# Designing a nanobody against a Lactobacillus DUF1934 protein

The target, a DUF1934 domain-containing protein from Lactobacillus: MTKVKIDFTSRITQGKENETFTKKCQGELIESGETTRVSYLEDGKVPVKILIRENNVIIRRGRDQNNYSQLHFIVGERKDCRYVAQGYQMDLQSTTEFIKFFSKNNNSRELQIEYNLYSGLYLIGNYTVTLIFT

The starting nanobody, numbered sequentially along the chain: QVQLVESGGGLVQAGGSLRLSCAASGSLRFALMMGWYRQAPGKQRELVAAIPADGKIHYADSVKGRFTLSRDNAKNTVYLQMNSLKPEDTAVYYCNVIGMVEYWGQGTQVTVSS

Structure prediction before any mutation:
Amino acid sequence: MTKVKIDFTSRITQGKENETFTKKCQGELIESGETTRVSYLEDGKVPVKILIRENNVIIRRGRDQNNYSQLHFIVGERKDCRYVAQGYQMDLQSTTEFIKFFSKNNNSRELQIEYNLYSGLYLIGNYTVTLIFT
Amino acid sequence: QVQLVESGGGLVQAGGSLRLSCAASGSLRFALMMGWYRQAPGKQRELVAAIPADGKIHYADSVKGRFTLSRDNAKNTVYLQMNSLKPEDTAVYYCNVIGMVEYWGQGTQVTVSS
């Protein structure tokens, strides 16, 4: 178990429009075999758990089964993603262009994910997500 | 960060109409879902109406045909038109937006007298 600083950036693009979301948090990183697990509290309140494997990432955000999201990324595969807000469930799908997880220098790791998010045939947007663990 | 401010609540007689508005302090362009929930005293908060990003609006069975959800992206505003109001519609109504994170308004009271 390693305590880390986490810099999260997500950029969404659709057409000429874009938006960037950033957060800085502290959390824990655990490596076991080919799996890396990350956990932190977003804004001190919302649990975030990340499971990182080669070309396969799951991000779960939320406090309970009535309010959470779960995003699943497998390169080259269309995966189910779920958002639940006070009992209202949205079933979305990801298509993942790449996942990169690497050591940036001696003291940091970086996760990069590029994916599209869909509701059926409707493209919500293209996302580029970067997490830096220091 | 987006802040949501509801307005348009109040006291109305049964059979009457109200229009709720939810103004966002930021862009709703990339919202995954926007909608309205309500909570009556002693009850759990329940979904009233939702518009997801693909535009396929969902209504609770109890309001279908009487309530209409709409959005104005230029004004970053979501509306709930409530017609044929019943005393059972009495509740605090909350605006909700799911973007990169979940946002809630403070709520607006709707009271329907018999």

However plausible they look, all structures and binding effects here are computed, not measured.

## CDR2 and CDR3

With the binder's aspartate 54 to glutamate and methionine 100 to histidine swaps in place, predicted binding rises in round 1. In CDR3, Met100 lies against the target's Ser10, Phe21 and Tyr127. His100 gives up Tyr127 but adds Ile12 and hydrogen bonds to Ser10 and Glu19, so a polar ring seems to suit this mixed surface. In CDR2, Glu54 stays against the target's Tyr122 but loses aspartate's bond to Ser119. Both swaps enter the parent sequence, the best design so far.

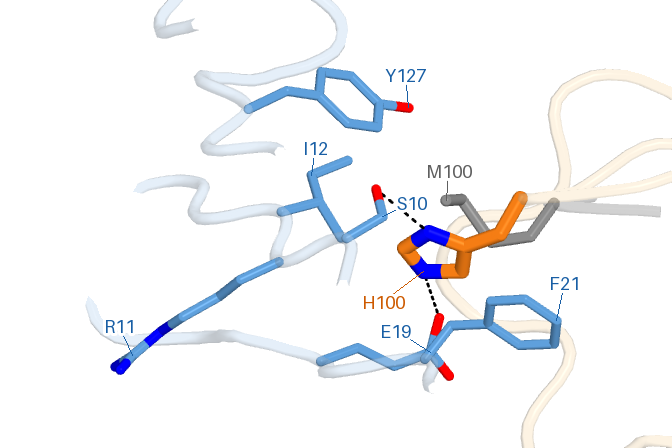
Methionine 100 to histidine near target Ser10, Ile12, Glu19 and Phe21, with the old side chain gray, the new one orange and the target's residues blue. The close-ups each come from a single predicted structure, whose polar contacts are dashed; the discussion ignores those that don't recur across predictions.

## CDR1 and the surrounding loops

Round 2 tries arginine 29 to asparagine, phenylalanine 30 to histidine, methionine 33 to tyrosine and glutamate 54 to leucine. Binding outlook: likely strongly negative. In the parent sequence, Arg29 forms a salt bridge with the target's Glu17, and Phe30 covers its Ile12, Gln14 and Glu17 through Glu19. The variant has no reliable docked structure, so its new contacts are unknown.

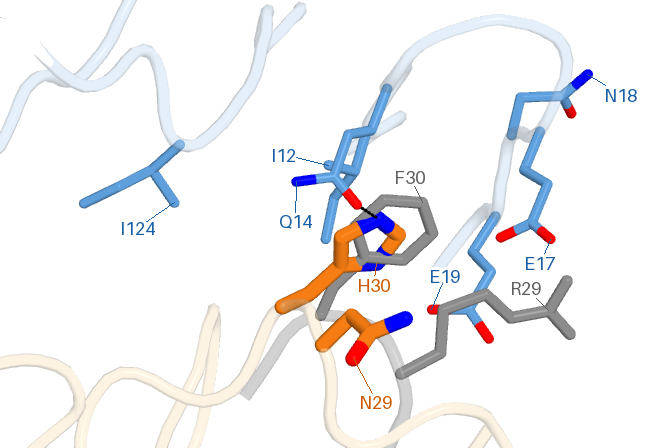
Phenylalanine 30 to histidine and arginine 29 to asparagine, with target Ile12, Gln14, Glu17 and Glu19.

Change phenylalanine 30 to tyrosine, methionine 33 to valine, proline 52 to aspartate and tyrosine 103 to serine, and round 3 yields a much weaker predicted binder. Tyr30 bonds to the backbone of the target's Asn18 but leaves Glu17, while Val33 keeps methionine's partners, Tyr88 and Met90. Asp52 brings a charge near that hydrophobic pair, which may be costly, and the binder's His100 loses its bond to Glu19.

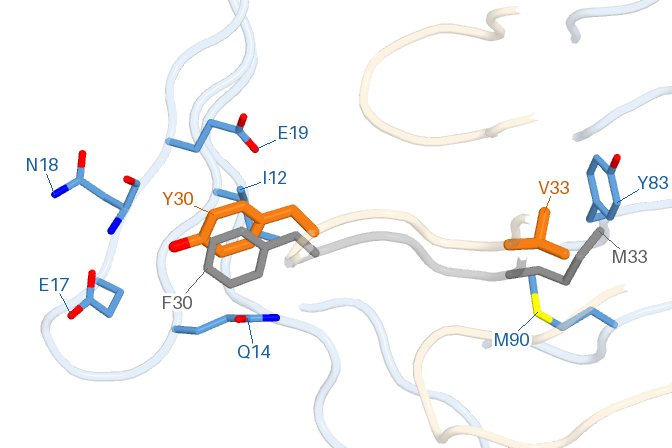
Phenylalanine 30 to tyrosine and methionine 33 to valine, with target Ile12, Glu17, Asn18 and Met90.

With alanine 50 to serine, proline 52 to valine, asparagine 96 to tyrosine and tyrosine 103 to tryptophan, predicted binding falls in round 4. Val52 reaches the target's Met90, but Ser50 only grazes the Tyr88 that alanine rests on. Neither new aromatic ring finds a steady partner, and the binder's His100 lets go of the target's Ser10.

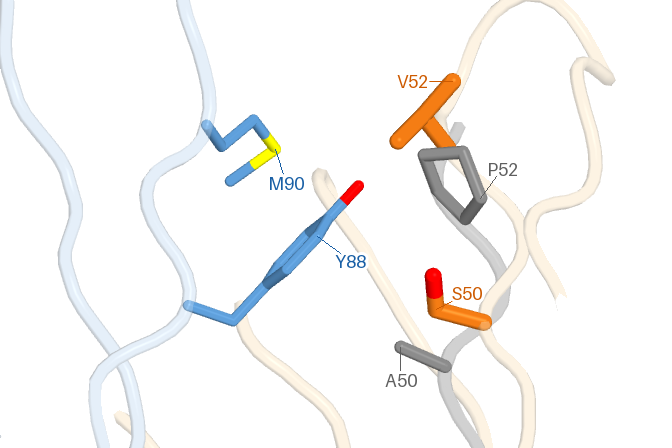
Proline 52 to valine and alanine 50 to serine, with target Tyr88 and Met90.

## Position 32 and its neighbors

Round 5 combines leucine 32 to asparagine, alanine 50 to glycine, isoleucine 98 to proline and tyrosine 103 to methionine. The binding outlook is likely much poorer. Leu32 sits in CDR1 against a hydrophobic patch on the target: Tyr83, Leu92, Leu117 and Ile124. Polar Asn32 abandons it, Gly50 loses the target's Tyr88, and the nanobody docks differently, plausibly for want of those anchors.

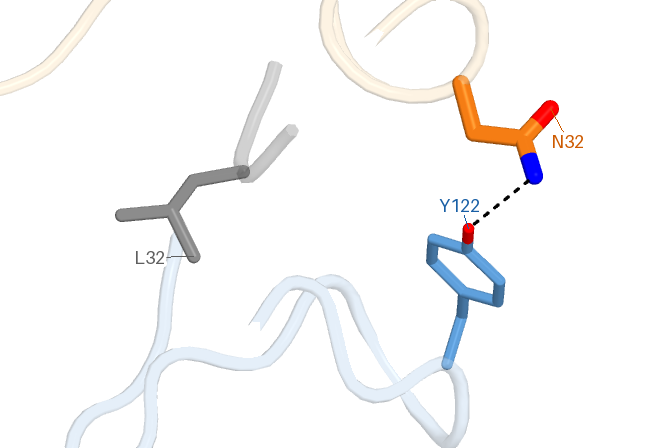
Leucine 32 to asparagine near target Tyr122, with the old binder laid onto the new pose.

Swap serine 27 to tryptophan, leucine 32 to phenylalanine and tyrosine 103 to asparagine, and the round 6 design ends up far weaker in the prediction. Phe32 keeps the whole patch and adds the target's Met90. Trp27 settles against the target's Glu19, which loses its hydrogen bond to His100. These contacts do not readily explain so large a drop.

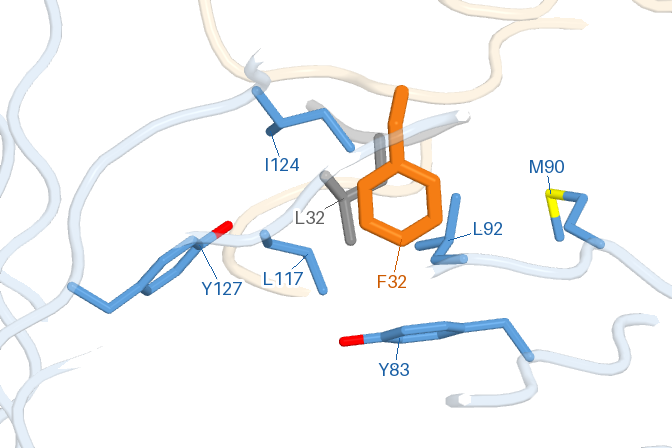
Leucine 32 to phenylalanine among target Tyr83, Met90, Leu92, Leu117 and Ile124.

Round 7 puts leucine 32 to isoleucine, proline 52 to leucine and valine 101 to alanine in place, and predicted binding rises. Ile32 holds the patch except for Ile124, which the binder's Ala53 picks up along with Tyr122. Where proline only brushes the target's Tyr88, Leu52 meets Met90, a natural hydrophobic pairing. Ala101 keeps the target's Phe21 and drops Arg61. Despite losing the Arg29 salt bridge and some contact with Tyr88, this becomes the parent sequence.

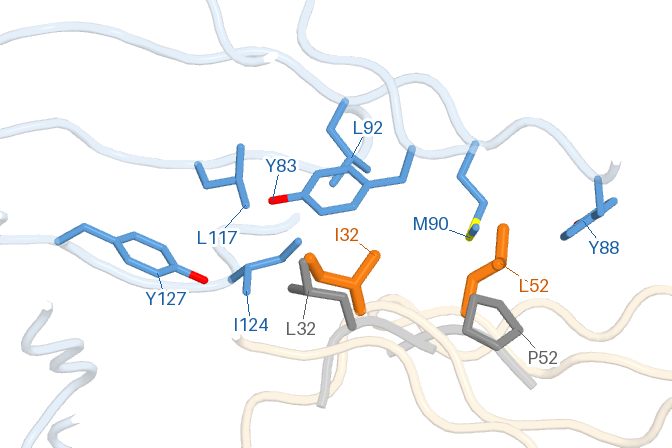
Leucine 32 to isoleucine and proline 52 to leucine, with target Tyr83, Met90, Leu92 and Leu117.

For isoleucine 32 to methionine and alanine 53 to proline, round 8's binding outlook is likely negative. Met32 trades the target's Leu92 and Leu117 for Ile124, suggesting that its flexible chain fits the patch less well. Pro53 adds the target's Met90 and Ser119, but neighboring Leu52 loses Met90.

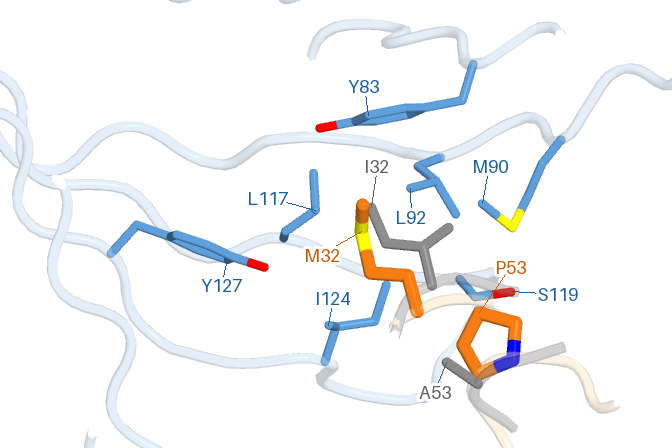
Isoleucine 32 to methionine and alanine 53 to proline, with target Tyr83, Met90, Leu92, Leu117 and Ile124.

## Around the target's Glu17 and Met90

Swap arginine 29 to glutamate and leucine 52 to serine, and round 9 gives a much weaker predicted binder. In the current parent sequence, Arg29 hydrogen bonds to the target's Gln14 and lies against Glu17. Glu29 loses that bond and sets one acid beside another, while small, polar Ser52 loses the target's Met90. Either could account for the fall.

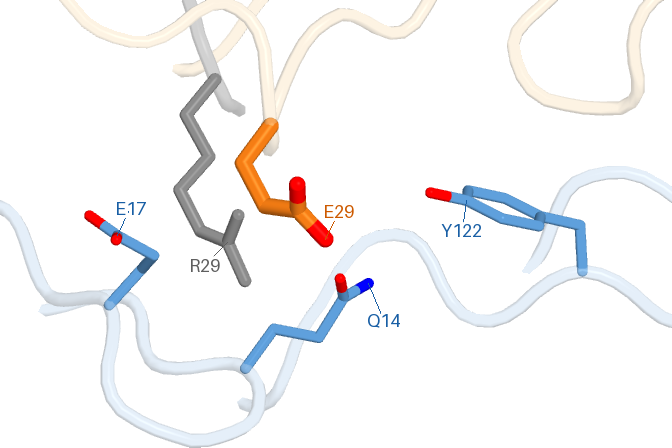
Arginine 29 to glutamate, with target Gln14, Glu17 and Tyr122.

With phenylalanine 30 to isoleucine, alanine 50 to threonine and glycine 99 to arginine in place, predicted binding falls sharply in round 10. Ile30 retains only the target's Ile12 and Glu19, perhaps because branching next to the backbone limits its reach. Thr50 has no steady partner. Salt bridges from Arg99 to the target's Glu19 and from Arg29 to Glu17 do not rescue the design.

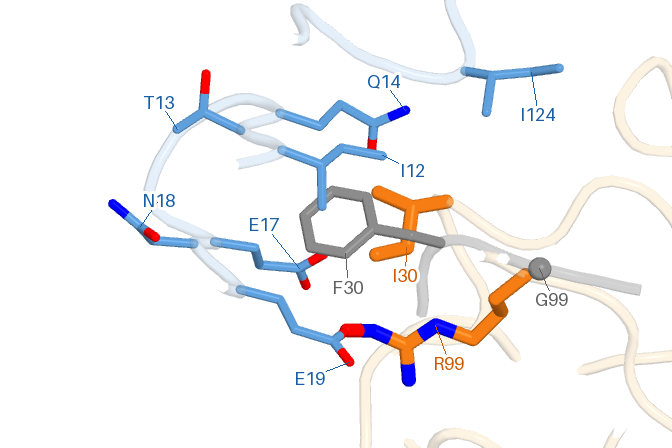
Phenylalanine 30 to isoleucine and glycine 99 to arginine, with target Ile12, Glu17, Asn18 and Glu19.

Round 11 brings arginine 29 to histidine, leucine 52 to isoleucine, glutamate 54 to arginine and tyrosine 103 to arginine. Binding outlook: likely negative. His29 preserves arginine's contacts, and Ile52 adds the target's Tyr88. Arg54 bonds to the target's Tyr122 in place of Ser119, which Glu54 reaches in this parent sequence. The cost may lie elsewhere, as the binder's Ile32, Ile98 and His100 each shed some packing.

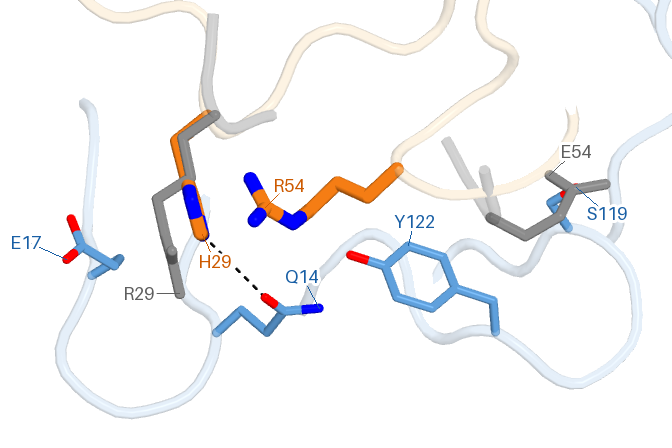
Arginine 29 to histidine and glutamate 54 to arginine, with target Gln14, Glu17, Ser119 and Tyr122.

## Across the three loops

Change leucine 52 to tryptophan, glutamate 54 to proline and histidine 100 to phenylalanine, and the round 12 binder is predicted to be far weaker. Trp52 spans the target's Tyr88 and Met90, and Phe100 adds its Ser10 and Glu19 to Ile12 and Phe21. But phenylalanine's ring cannot hydrogen bond to those polar neighbors, and Pro54 forfeits the bond to the target's Ser119.

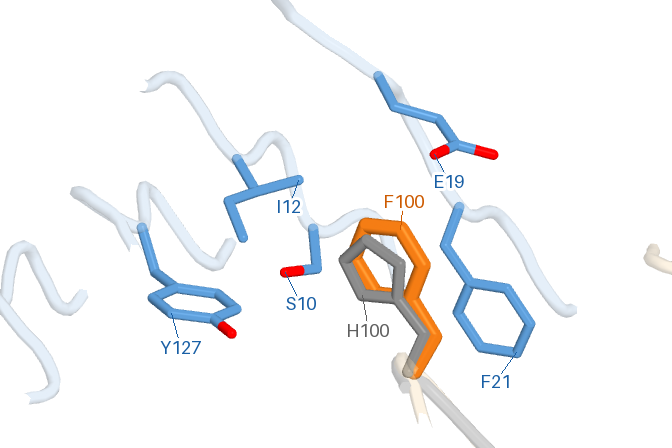
Histidine 100 to phenylalanine, with target Ser10, Ile12, Glu19 and Phe21.

With arginine 29 to leucine and phenylalanine 30 to glycine, predicted binding drops steeply in round 13. Both positions lose their hold on the target around Glu17 and merely graze Ile12. The pose shifts, and even the framework's Tyr37 loses its bond to the backbone of the target's Ala85. This CDR1 pair appears to help position the whole nanobody.

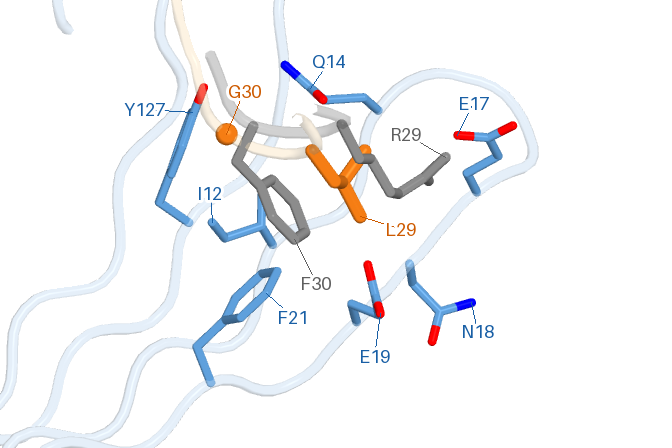
Phenylalanine 30 to glycine and arginine 29 to leucine near target Ile12, Gln14 and Glu17, with the old binder laid onto the new pose.

Round 14 tests glutamate 54 to asparagine, histidine 58 to lysine, histidine 100 to glutamate and glutamate 102 to aspartate, and the binding outlook is likely strongly negative. Asn54 loses the target's Ser119, Lys58 slips away from Tyr88, and Asp102 remains peripheral. Glu100 bonds to the target's Ser10, but a charge beside hydrophobic Ile12 and Phe21 and near acidic Glu19 may be unwelcome.

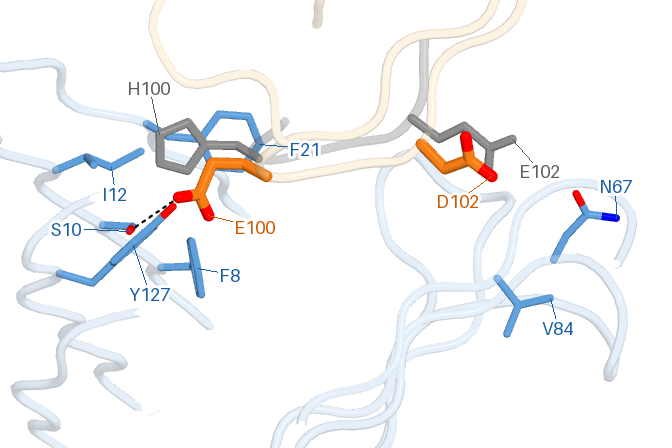
Histidine 100 to glutamate and glutamate 102 to aspartate, with target Ser10, Ile12, Phe21, Asn67 and Val84.

Swap phenylalanine 30 to leucine, methionine 34 to alanine, histidine 58 to asparagine and isoleucine 98 to threonine, and round 15 delivers a stronger predicted binder. Leu30 covers nearly the same target stretch as phenylalanine, trading Thr13 for Gln14. Asn58 turns packing against the target's Tyr88 into a hydrogen bond, and Thr98 keeps Tyr83 while exchanging Ala85 for Met90. Position 34 has no steady contact either way. All four swaps are kept, and none can be credited alone.

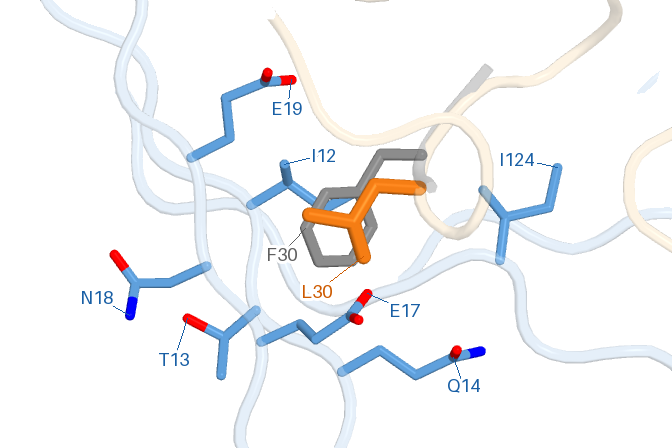
Phenylalanine 30 to leucine, with target Ile12, Gln14, Glu17, Asn18 and Glu19.

## The whole interface

The best design carries the swaps from rounds 1, 7 and 15. Its interface is modelled with confidence, and it is predicted to bind far better than the start.

Its sequence: QVQLVESGGGLVQAGGSLRLSCAASGSLRLAIMAGWYRQAPGKQRELVAAILAEGKINYADSVKGRFTLSRDNAKNTVYLQMNSLKPEDTAVYYCNVTGHAEYWGQGTQVTVSS

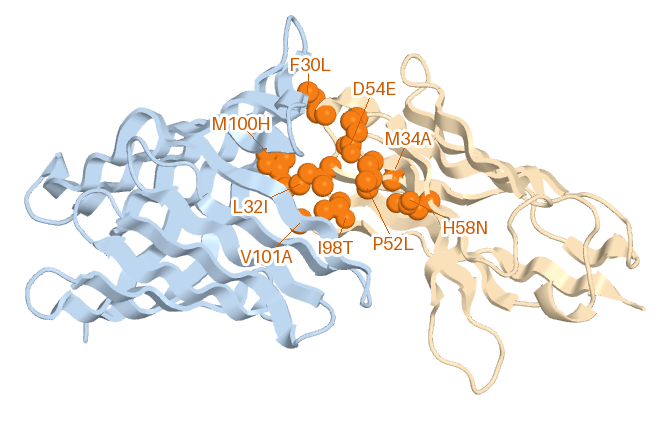
The final complex, with the target pale blue, the binder pale orange and side chains that differ from the start as orange spheres.

Every round changes several residues, so preferences at single positions are inferences. In CDR1, the predictions favor arginine at 29 beside the target's Glu17, leucine or phenylalanine at 30 across the stretch from Ile12 to Glu19, and isoleucine or leucine at 32 on the patch around Tyr83.

The target's Tyr88 and Met90 suit the binder's hydrophobic Met33, Leu47, Ala50 and Leu52, with Asn58 supplying a hydrogen bond. The binder's Glu54 reaches Ser119, and its Tyr37 holds the backbone of Ala85. At binder position 100, the predictions favor histidine, which can both pack against Phe21 and bond to Ser10.

They lean against acids at binder positions 29, 52 and 100, glycine at 30, a polar residue at 32, and replacing Ala50. Bulky rings that simply touch more of the target, like Phe32 and Trp52, appear only in designs with weaker predicted binding.